Side-chain changes in a nanobody directed at a glutaredoxin domain

The target is a glutaredoxin domain-containing protein from Sar.

Target sequence: MLARLASRSLPTARALRMAAPARLFSDTHDDFKPKYHAAASAEPDDVLKLIQSHVSTYPIMLYMKGTPTSPQCGFSRQVVQIMHAQGVSFDSVNVLDHPEIREGVKEFSQWPTIPQLFVNGEFVGGCDIITDMHKSGELEDLLKPFAK

Starting nanobody, numbered sequentially along the chain: EVQLVESGGGLVQPGGSLRLSCAASGFTVSLFAIAWFRQAPGKEREGVSGIDLPLDEIYYADSVKGRFTISSDNAKNTVYLQMNSLRPEDTAVYYCARQRFPRRLGLEEETYGYWGKGTLVTVSS

Structure prediction before any mutation:
Amino acid sequence: MLARLASRSLPTARALRMAAPARLFSDTHDDFKPKYHAAASAEPDDVLKLIQSHVSTYPIMLYMKGTPTSPQCGFSRQVVQIMHAQGVSFDSVNVLDHPEIREGVKEFSQWPTIPQLFVNGEFVGGCDIITDMHKSGELEDLLKPFAK
Amino acid sequence: EVQLVESGGGLVQPGGSLRLSCAASGFTVSLFAIAWFRQAPGKEREGVSGIDLPLDEIYYADSVKGRFTISSDNAKNTVYLQMNSLRPEDTAVYYCARQRFPRRLGLEEETYGYWGKGTLVTVSS
Repeated sequence: MLARLASRSLPTARALRMAAPARLFSDTHDDFKPKYHAAASAEPDDVLKLIQSHVSTYPIMLYMKGTPTSPQCGFSRQVVQIMHAQGVSFDSVNVLDHPEIREGVKEFSQWPTIPQLFVNGEFVGGCDIITDMHKSGELEDLLKPFAK
Repeated sequence: EVQLVESGGGLVQPGGSLRLSCAASGFTVSLFAIAWFRQAPGKEREGVSGIDLPLDEIYYADSVKGRFTISSDNAKNTVYLQMNSLRPEDTAVYYCARQRFPRRLGLEEETYGYWGKGTLVTVSS
């Protein structure tokens, strides 16, 4: 349900390359029945195309557990806090509502964990990387075009 | 500021060894993919070896497999390239580079956004 979170209409992003499947993954219980419009969202290739469309359409996209107002894990909360400290608006997907997207984004980015931040269609990192870039000032430089 | 500083280059006879160091600052080396590239006079820059600790991946170009070993010392925020059994064709400026963003570890130069200034290795009798 990415469209309901979009606050900007500037979809300029560089395309991400599809990569070989990663060996690492995280596990979490799926206790919800997610609702998608198209049944095609269950196919692996269709999920990757959907993720590509999302990160190309929305300049800053965060795949997280929970929502920015109600993060459901400490790693997701920490990235949200960092993004707020950077003074930027962003779009998000709660992967707990969308199990196919949760697994698909790990394949798409070749990164085994959630959260995952994308900027201009490029995977930037998860919690540890974003924290490191925040402390060093690299994240501020990356996000400067979007800061208020 | 992301910085990479290479050292350890020099003149060595064929069959000799050198260890190159890439001292990183402005980021934590164990969170990112780091690779070595080299450029011989009159040639295009080519990938030599790469390491990505978060994804537990190491790559070597076919021309250096079995002779070169990449490693890291995370406490020193430094990546090393141990070069053994050196040959005249290994003569090049060696560069350390970090991928701009996480992605599949590879030796394609265009995925690397931060570069050191290089260190010269000369293998000559």

All structures and binding outcomes here are computed predictions, not measurements.

1. Thr28→Val in the binder's CDR1 and Phe101→Trp in its CDR3 are evaluated together against the starting design, the first incumbent, and the predicted effect on binding is strongly unfavorable. Thr28 hydrogen-bonds to target Asp132 through both backbone and side chain, while Phe101 rests against target Val124 and Leu142. Valine lacks the threonine hydroxyl, and tryptophan may be too bulky for that hydrophobic patch. The variant cannot be placed reliably on the target, and either change could be responsible. Neither is kept.

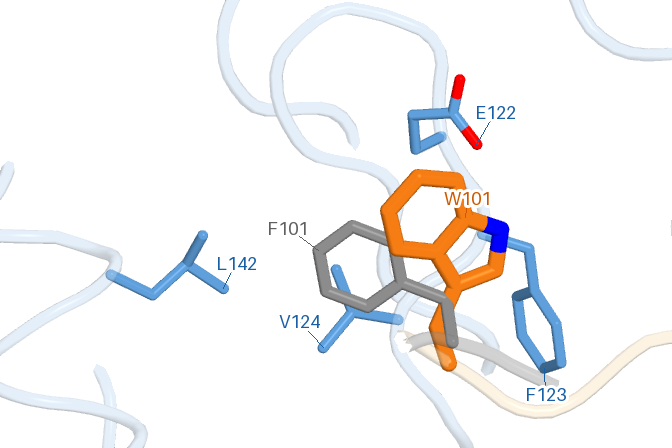
Overlay of Phe101→Trp near target Glu122, Phe123, Val124 and Leu142, with the old side chain gray, the new one orange and target residues blue. Here and below, any dashes link polar atoms that lie close in one sampled model; the text counts only contacts that most of the models share.

2. For the Arg98→Asn variant, in CDR3, the predicted strength of binding shrinks sharply. The incumbent's Arg98 forms a salt bridge with Glu138, on a helix of the target. Asparagine is shorter and uncharged, so the loss of this pairing probably explains why no dependable binding mode emerges. Arginine stays.

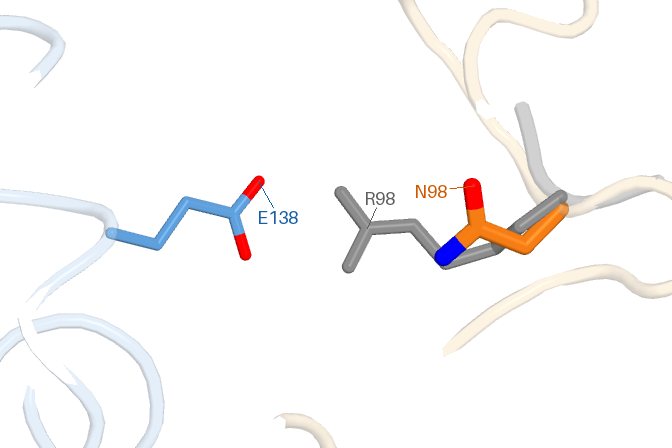
Overlay of Arg98→Asn beside target Glu138.

3. Computationally, the binder carrying Gly26→Ser and Leu31→Met, both in CDR1, binds less well than the incumbent. Gly26 only grazes target Ser136, whereas Leu31 lies against Asp128, Ile129 and Asp132 on a target helix. A more flexible methionine might fit that surface less snugly, or serine might disturb the loop. The variant's placement is uncertain and the effects cannot be separated, so the starting design stands.

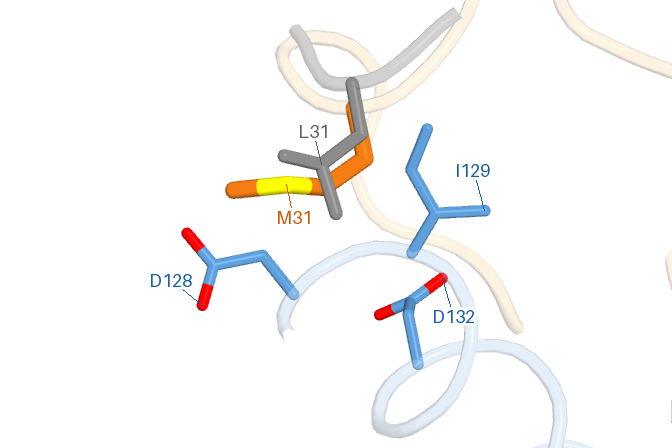
Leu31→Met beside target Asp128, Ile129 and Asp132.

4. Tyr114→Phe, in CDR3, is evaluated for its effect on binding, and the prediction is favorable. Tyrosine both leans on target Glu138 and hydrogen-bonds to it. Phenylalanine keeps the ring contact but gives up the hydrogen bond, and the binder shifts on the target. Removing the hydroxyl may let the interface settle more comfortably, although the contacts alone do not explain the gain. This variant becomes the incumbent.

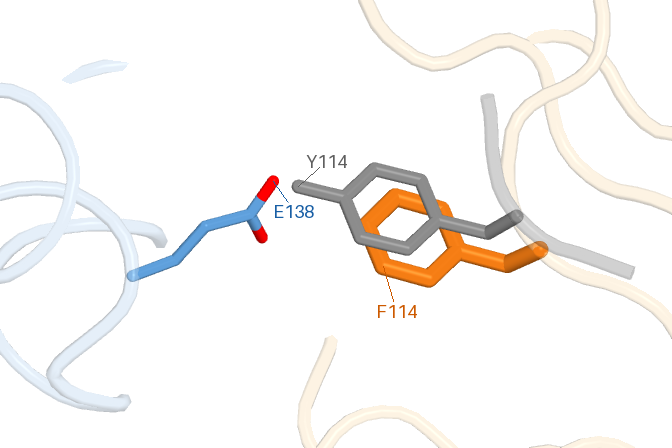
Tyr114→Phe beside target Glu138.

5. For Arg98→Asn, now made alongside Phe114, the modelled strength of binding again falls steeply. The change removes the charge that pairs with target Glu138 and leaves the complex poorly defined. The salt bridge thus appears important whether binder position 114 holds tyrosine or phenylalanine, and Arg98 is retained.

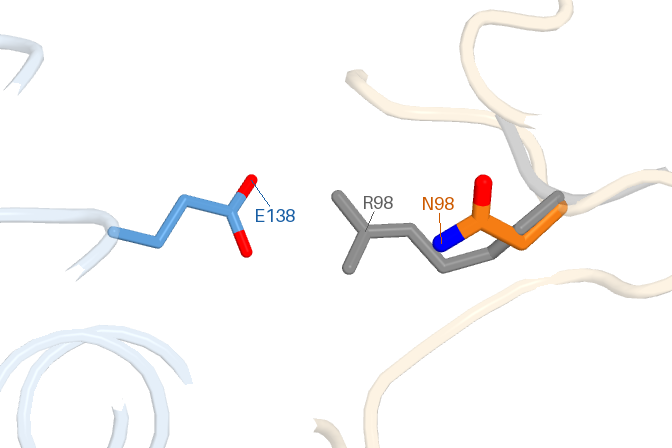
Overlay of Arg98→Asn, with target Glu138 drawn.

6. Computationally, the binder carrying Arg100→Ser in CDR3 binds far less well than the incumbent. Arg100 makes only glancing contact with target Glu138, yet the serine variant has no trustworthy docked arrangement. Direct contacts do not account for so large an effect. Arginine might support the loop's shape or contribute a longer-range attraction to the acidic target surface. The change is discarded.

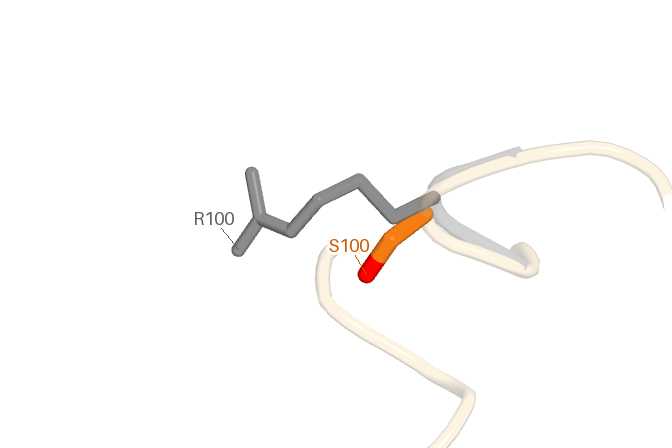
Overlay of Arg100→Ser, with no target residue near enough to draw.

7. The CDR1 changes Leu31→Ile and Phe32→Gln are assessed together, and the predicted effect on binding is strongly unfavorable. In the incumbent, Leu31 and Phe32 both cover target Ile129, and Leu31 also meets target Asp128 and Asp132. Glutamine puts a polar amide in place of a hydrophobic ring, while isoleucine branches closer to the backbone than leucine. Either could spoil the fit against the helix, though the variant's geometry is too uncertain to show how. Both are dropped.

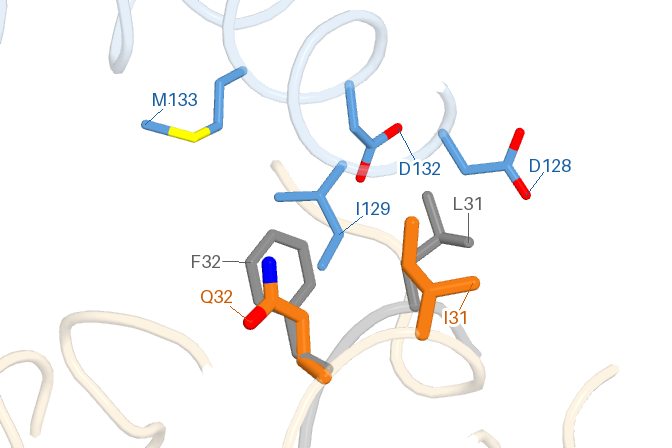
Leu31→Ile and Phe32→Gln beside target Asp128, Ile129, Asp132 and Met133.

8. For the Phe101→Leu variant, in CDR3, the expected strength of binding shrinks. The incumbent's phenylalanine spans Glu122 and Val124 on a target strand and Leu142 on a target helix. Leucine preserves the strand contacts but no longer reaches Leu142. This suggests that hydrophobic character alone is not enough and that the ring's reach matters. Phe101 remains.

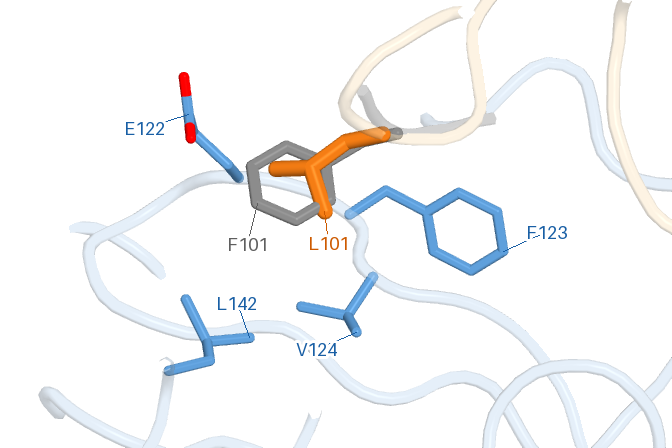
Phe101→Leu among target Glu122, Phe123, Val124 and Leu142.

9. In the prediction, the binder carrying Leu31→Lys and Phe32→Tyr in CDR1 binds much more weakly than the incumbent. Lysine might seem a natural partner for target Asp128 and Asp132, which Leu31 touches, but no convincing complex results. Both original side chains also contact target Ile129, and bringing a charge or a hydroxyl toward that nonpolar residue may be costly. The individual effects are unresolved, and neither change is adopted.

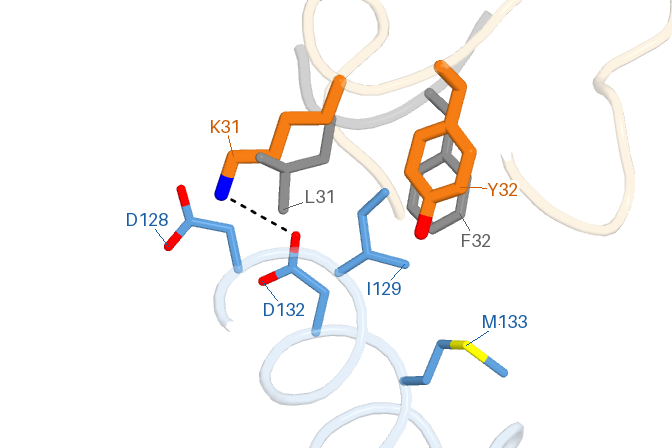
Leu31→Lys and Phe32→Tyr beside target Asp128, Ile129, Asp132 and Met133.

10. Arg100→Gly, in CDR3, is evaluated for its effect on binding, and the computed verdict is strongly unfavorable. As with serine, the binder's position becomes uncertain, although arginine merely brushes target Glu138. Glycine's flexibility would not explain both results, so the simpler inference is that arginine's charge or length contributes indirectly. The incumbent is unchanged.

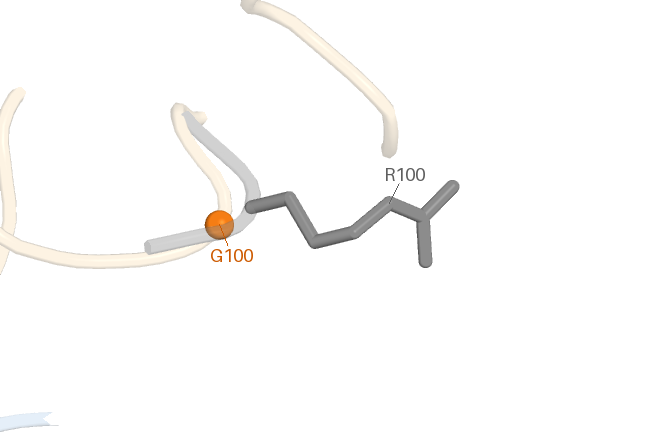
Overlay of Arg100→Gly, with no target residue within drawing distance.

11. For the variant with Gly26→Pro and Leu31→Val in CDR1, the predicted strength of binding grows. Proline sits against target Ser136, which glycine scarcely reaches, and may also stiffen the loop. The smaller valine keeps contact with target Ile129 and Asp132 but loses Asp128. Elsewhere, binder Arg103 gains a salt bridge with target Glu122. This comparison alone cannot apportion the benefit, and both changes pass into the new incumbent.

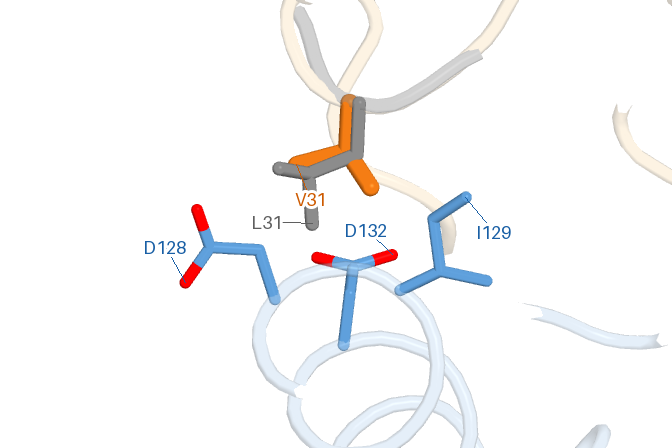
Overlay of Leu31→Val beside target Asp128, Ile129 and Asp132.

12. Computationally, the binder carrying Val31→Phe in CDR1 and Arg104→Glu in CDR3 binds far less well than the incumbent. Val31 nestles against target Ile129 and Asp132, and Arg104 lies against Gln110 in a target loop. A phenyl ring could crowd the helix, while the charge reversal could be repelled by the acidic binding surface. No reliable structure distinguishes these possibilities, and both changes are set aside.

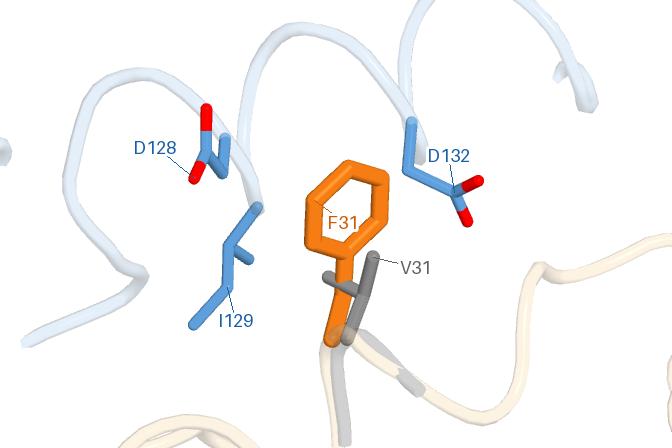
Overlay of Val31→Phe beside target Asp128, Ile129 and Asp132.

13. Thr28→Met in CDR1 and Ile58→Leu in CDR2 are assessed together, and the predicted effect on binding is strongly unfavorable. Methionine cannot reproduce the threonine hydroxyl's hydrogen bond to target Asp132, and the variant finds no well-defined position. Binder Ile58 has no persistent target contact, which makes Thr28 the likelier source of the loss. That reading agrees with variant 1, although neither variant changes Thr28 alone. The incumbent stands.

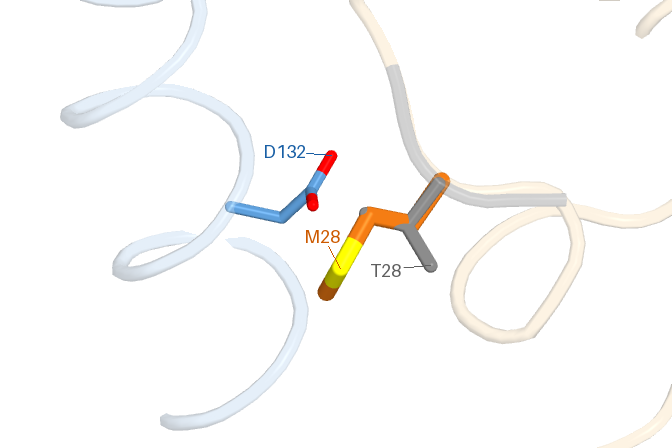
Overlay of Thr28→Met beside target Asp132.

14. For the Val31→Leu variant, in CDR1, the modelled strength of binding grows. The restored leucine regains target Asp128 and keeps Asp132, but no longer contacts Ile129. The salt bridge between binder Arg103 and target Glu122 also disappears, so it seems dispensable. Leucine's longer reach may suit the helix, though the contacts offer no clear explanation. This variant becomes the incumbent, and because it differs from variant 4 only by Gly26→Pro, it indicates that proline is beneficial in its own right.

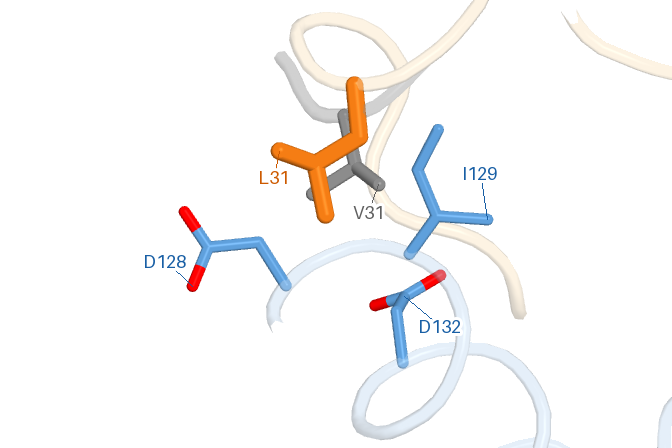
Val31→Leu beside target Asp128, Ile129 and Asp132.

15. Computationally, the binder carrying Phe101→Asp in CDR3 binds far less well than the incumbent. The ring lies across target Glu122, Phe123, Val124 and Leu142, whereas the aspartate variant cannot be positioned with any assurance. A short, charged side chain probably leaves the hydrophobic patch uncovered and may repel Glu122. Phenylalanine is retained.

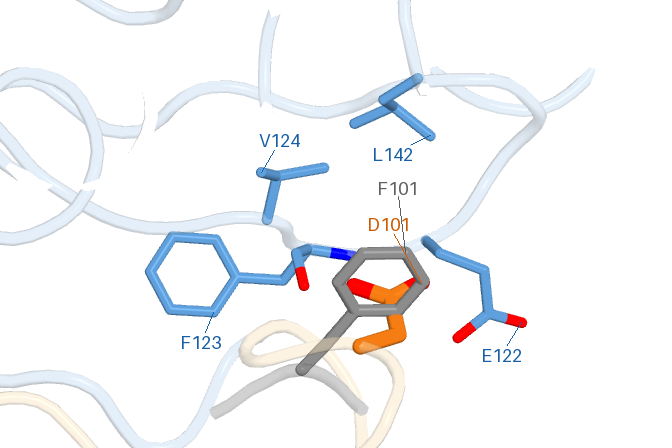
Overlay of Phe101→Asp among target Glu122, Phe123, Val124 and Leu142.

The best design overall is variant 14, which differs from the start by Gly26→Pro and Tyr114→Phe. It is predicted to bind far better than the starting nanobody, with moderate confidence in the modelled interface.

Final sequence: EVQLVESGGGLVQPGGSLRLSCAASPFTVSLFAIAWFRQAPGKEREGVSGIDLPLDEIYYADSVKGRFTISSDNAKNTVYLQMNSLRPEDTAVYYCARQRFPRRLGLEEETYGFWGKGTLVTVSS

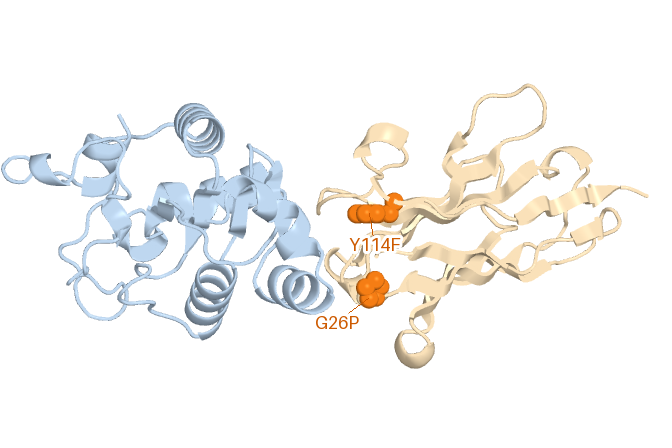
The whole final complex, with the target pale blue, the binder pale orange and the changed side chains, Pro26 and Phe114, as orange spheres.

The predictions favor a binder that covers the target's hydrophobic residues while supplying partners for the acidic ones around them. In CDR3, Phe101 reaches from the target strand around Val124 to Leu142, and Pro102 fits among target Trp111, Phe123, Val124, Gly125 and Ile129. Pro54 and Leu55 in CDR2 also meet target Trp111, although these two and Pro102 are untested. Target Glu138 is best served by a positive Arg98 and a ring without a hydroxyl at binder position 114. Binder Arg100 is favored despite its marginal contact, and Arg104 hydrogen-bonds to target Gln110. In CDR1, the preferred arrangement places a rigid Pro26 against target Ser136, the Thr28 hydroxyl at target Asp132, Leu31 along the same helix and Phe32 over target Ile129.

The predictions argue most directly against replacing binder Arg98 or Arg100 with short, neutral residues, and against a smaller or acidic side chain at position 101. On the weaker evidence of paired changes, they also discourage nonpolar replacements for binder Thr28, charged or aromatic residues at 31, more polar ones at 32, tryptophan at 101 and a negative charge at 104.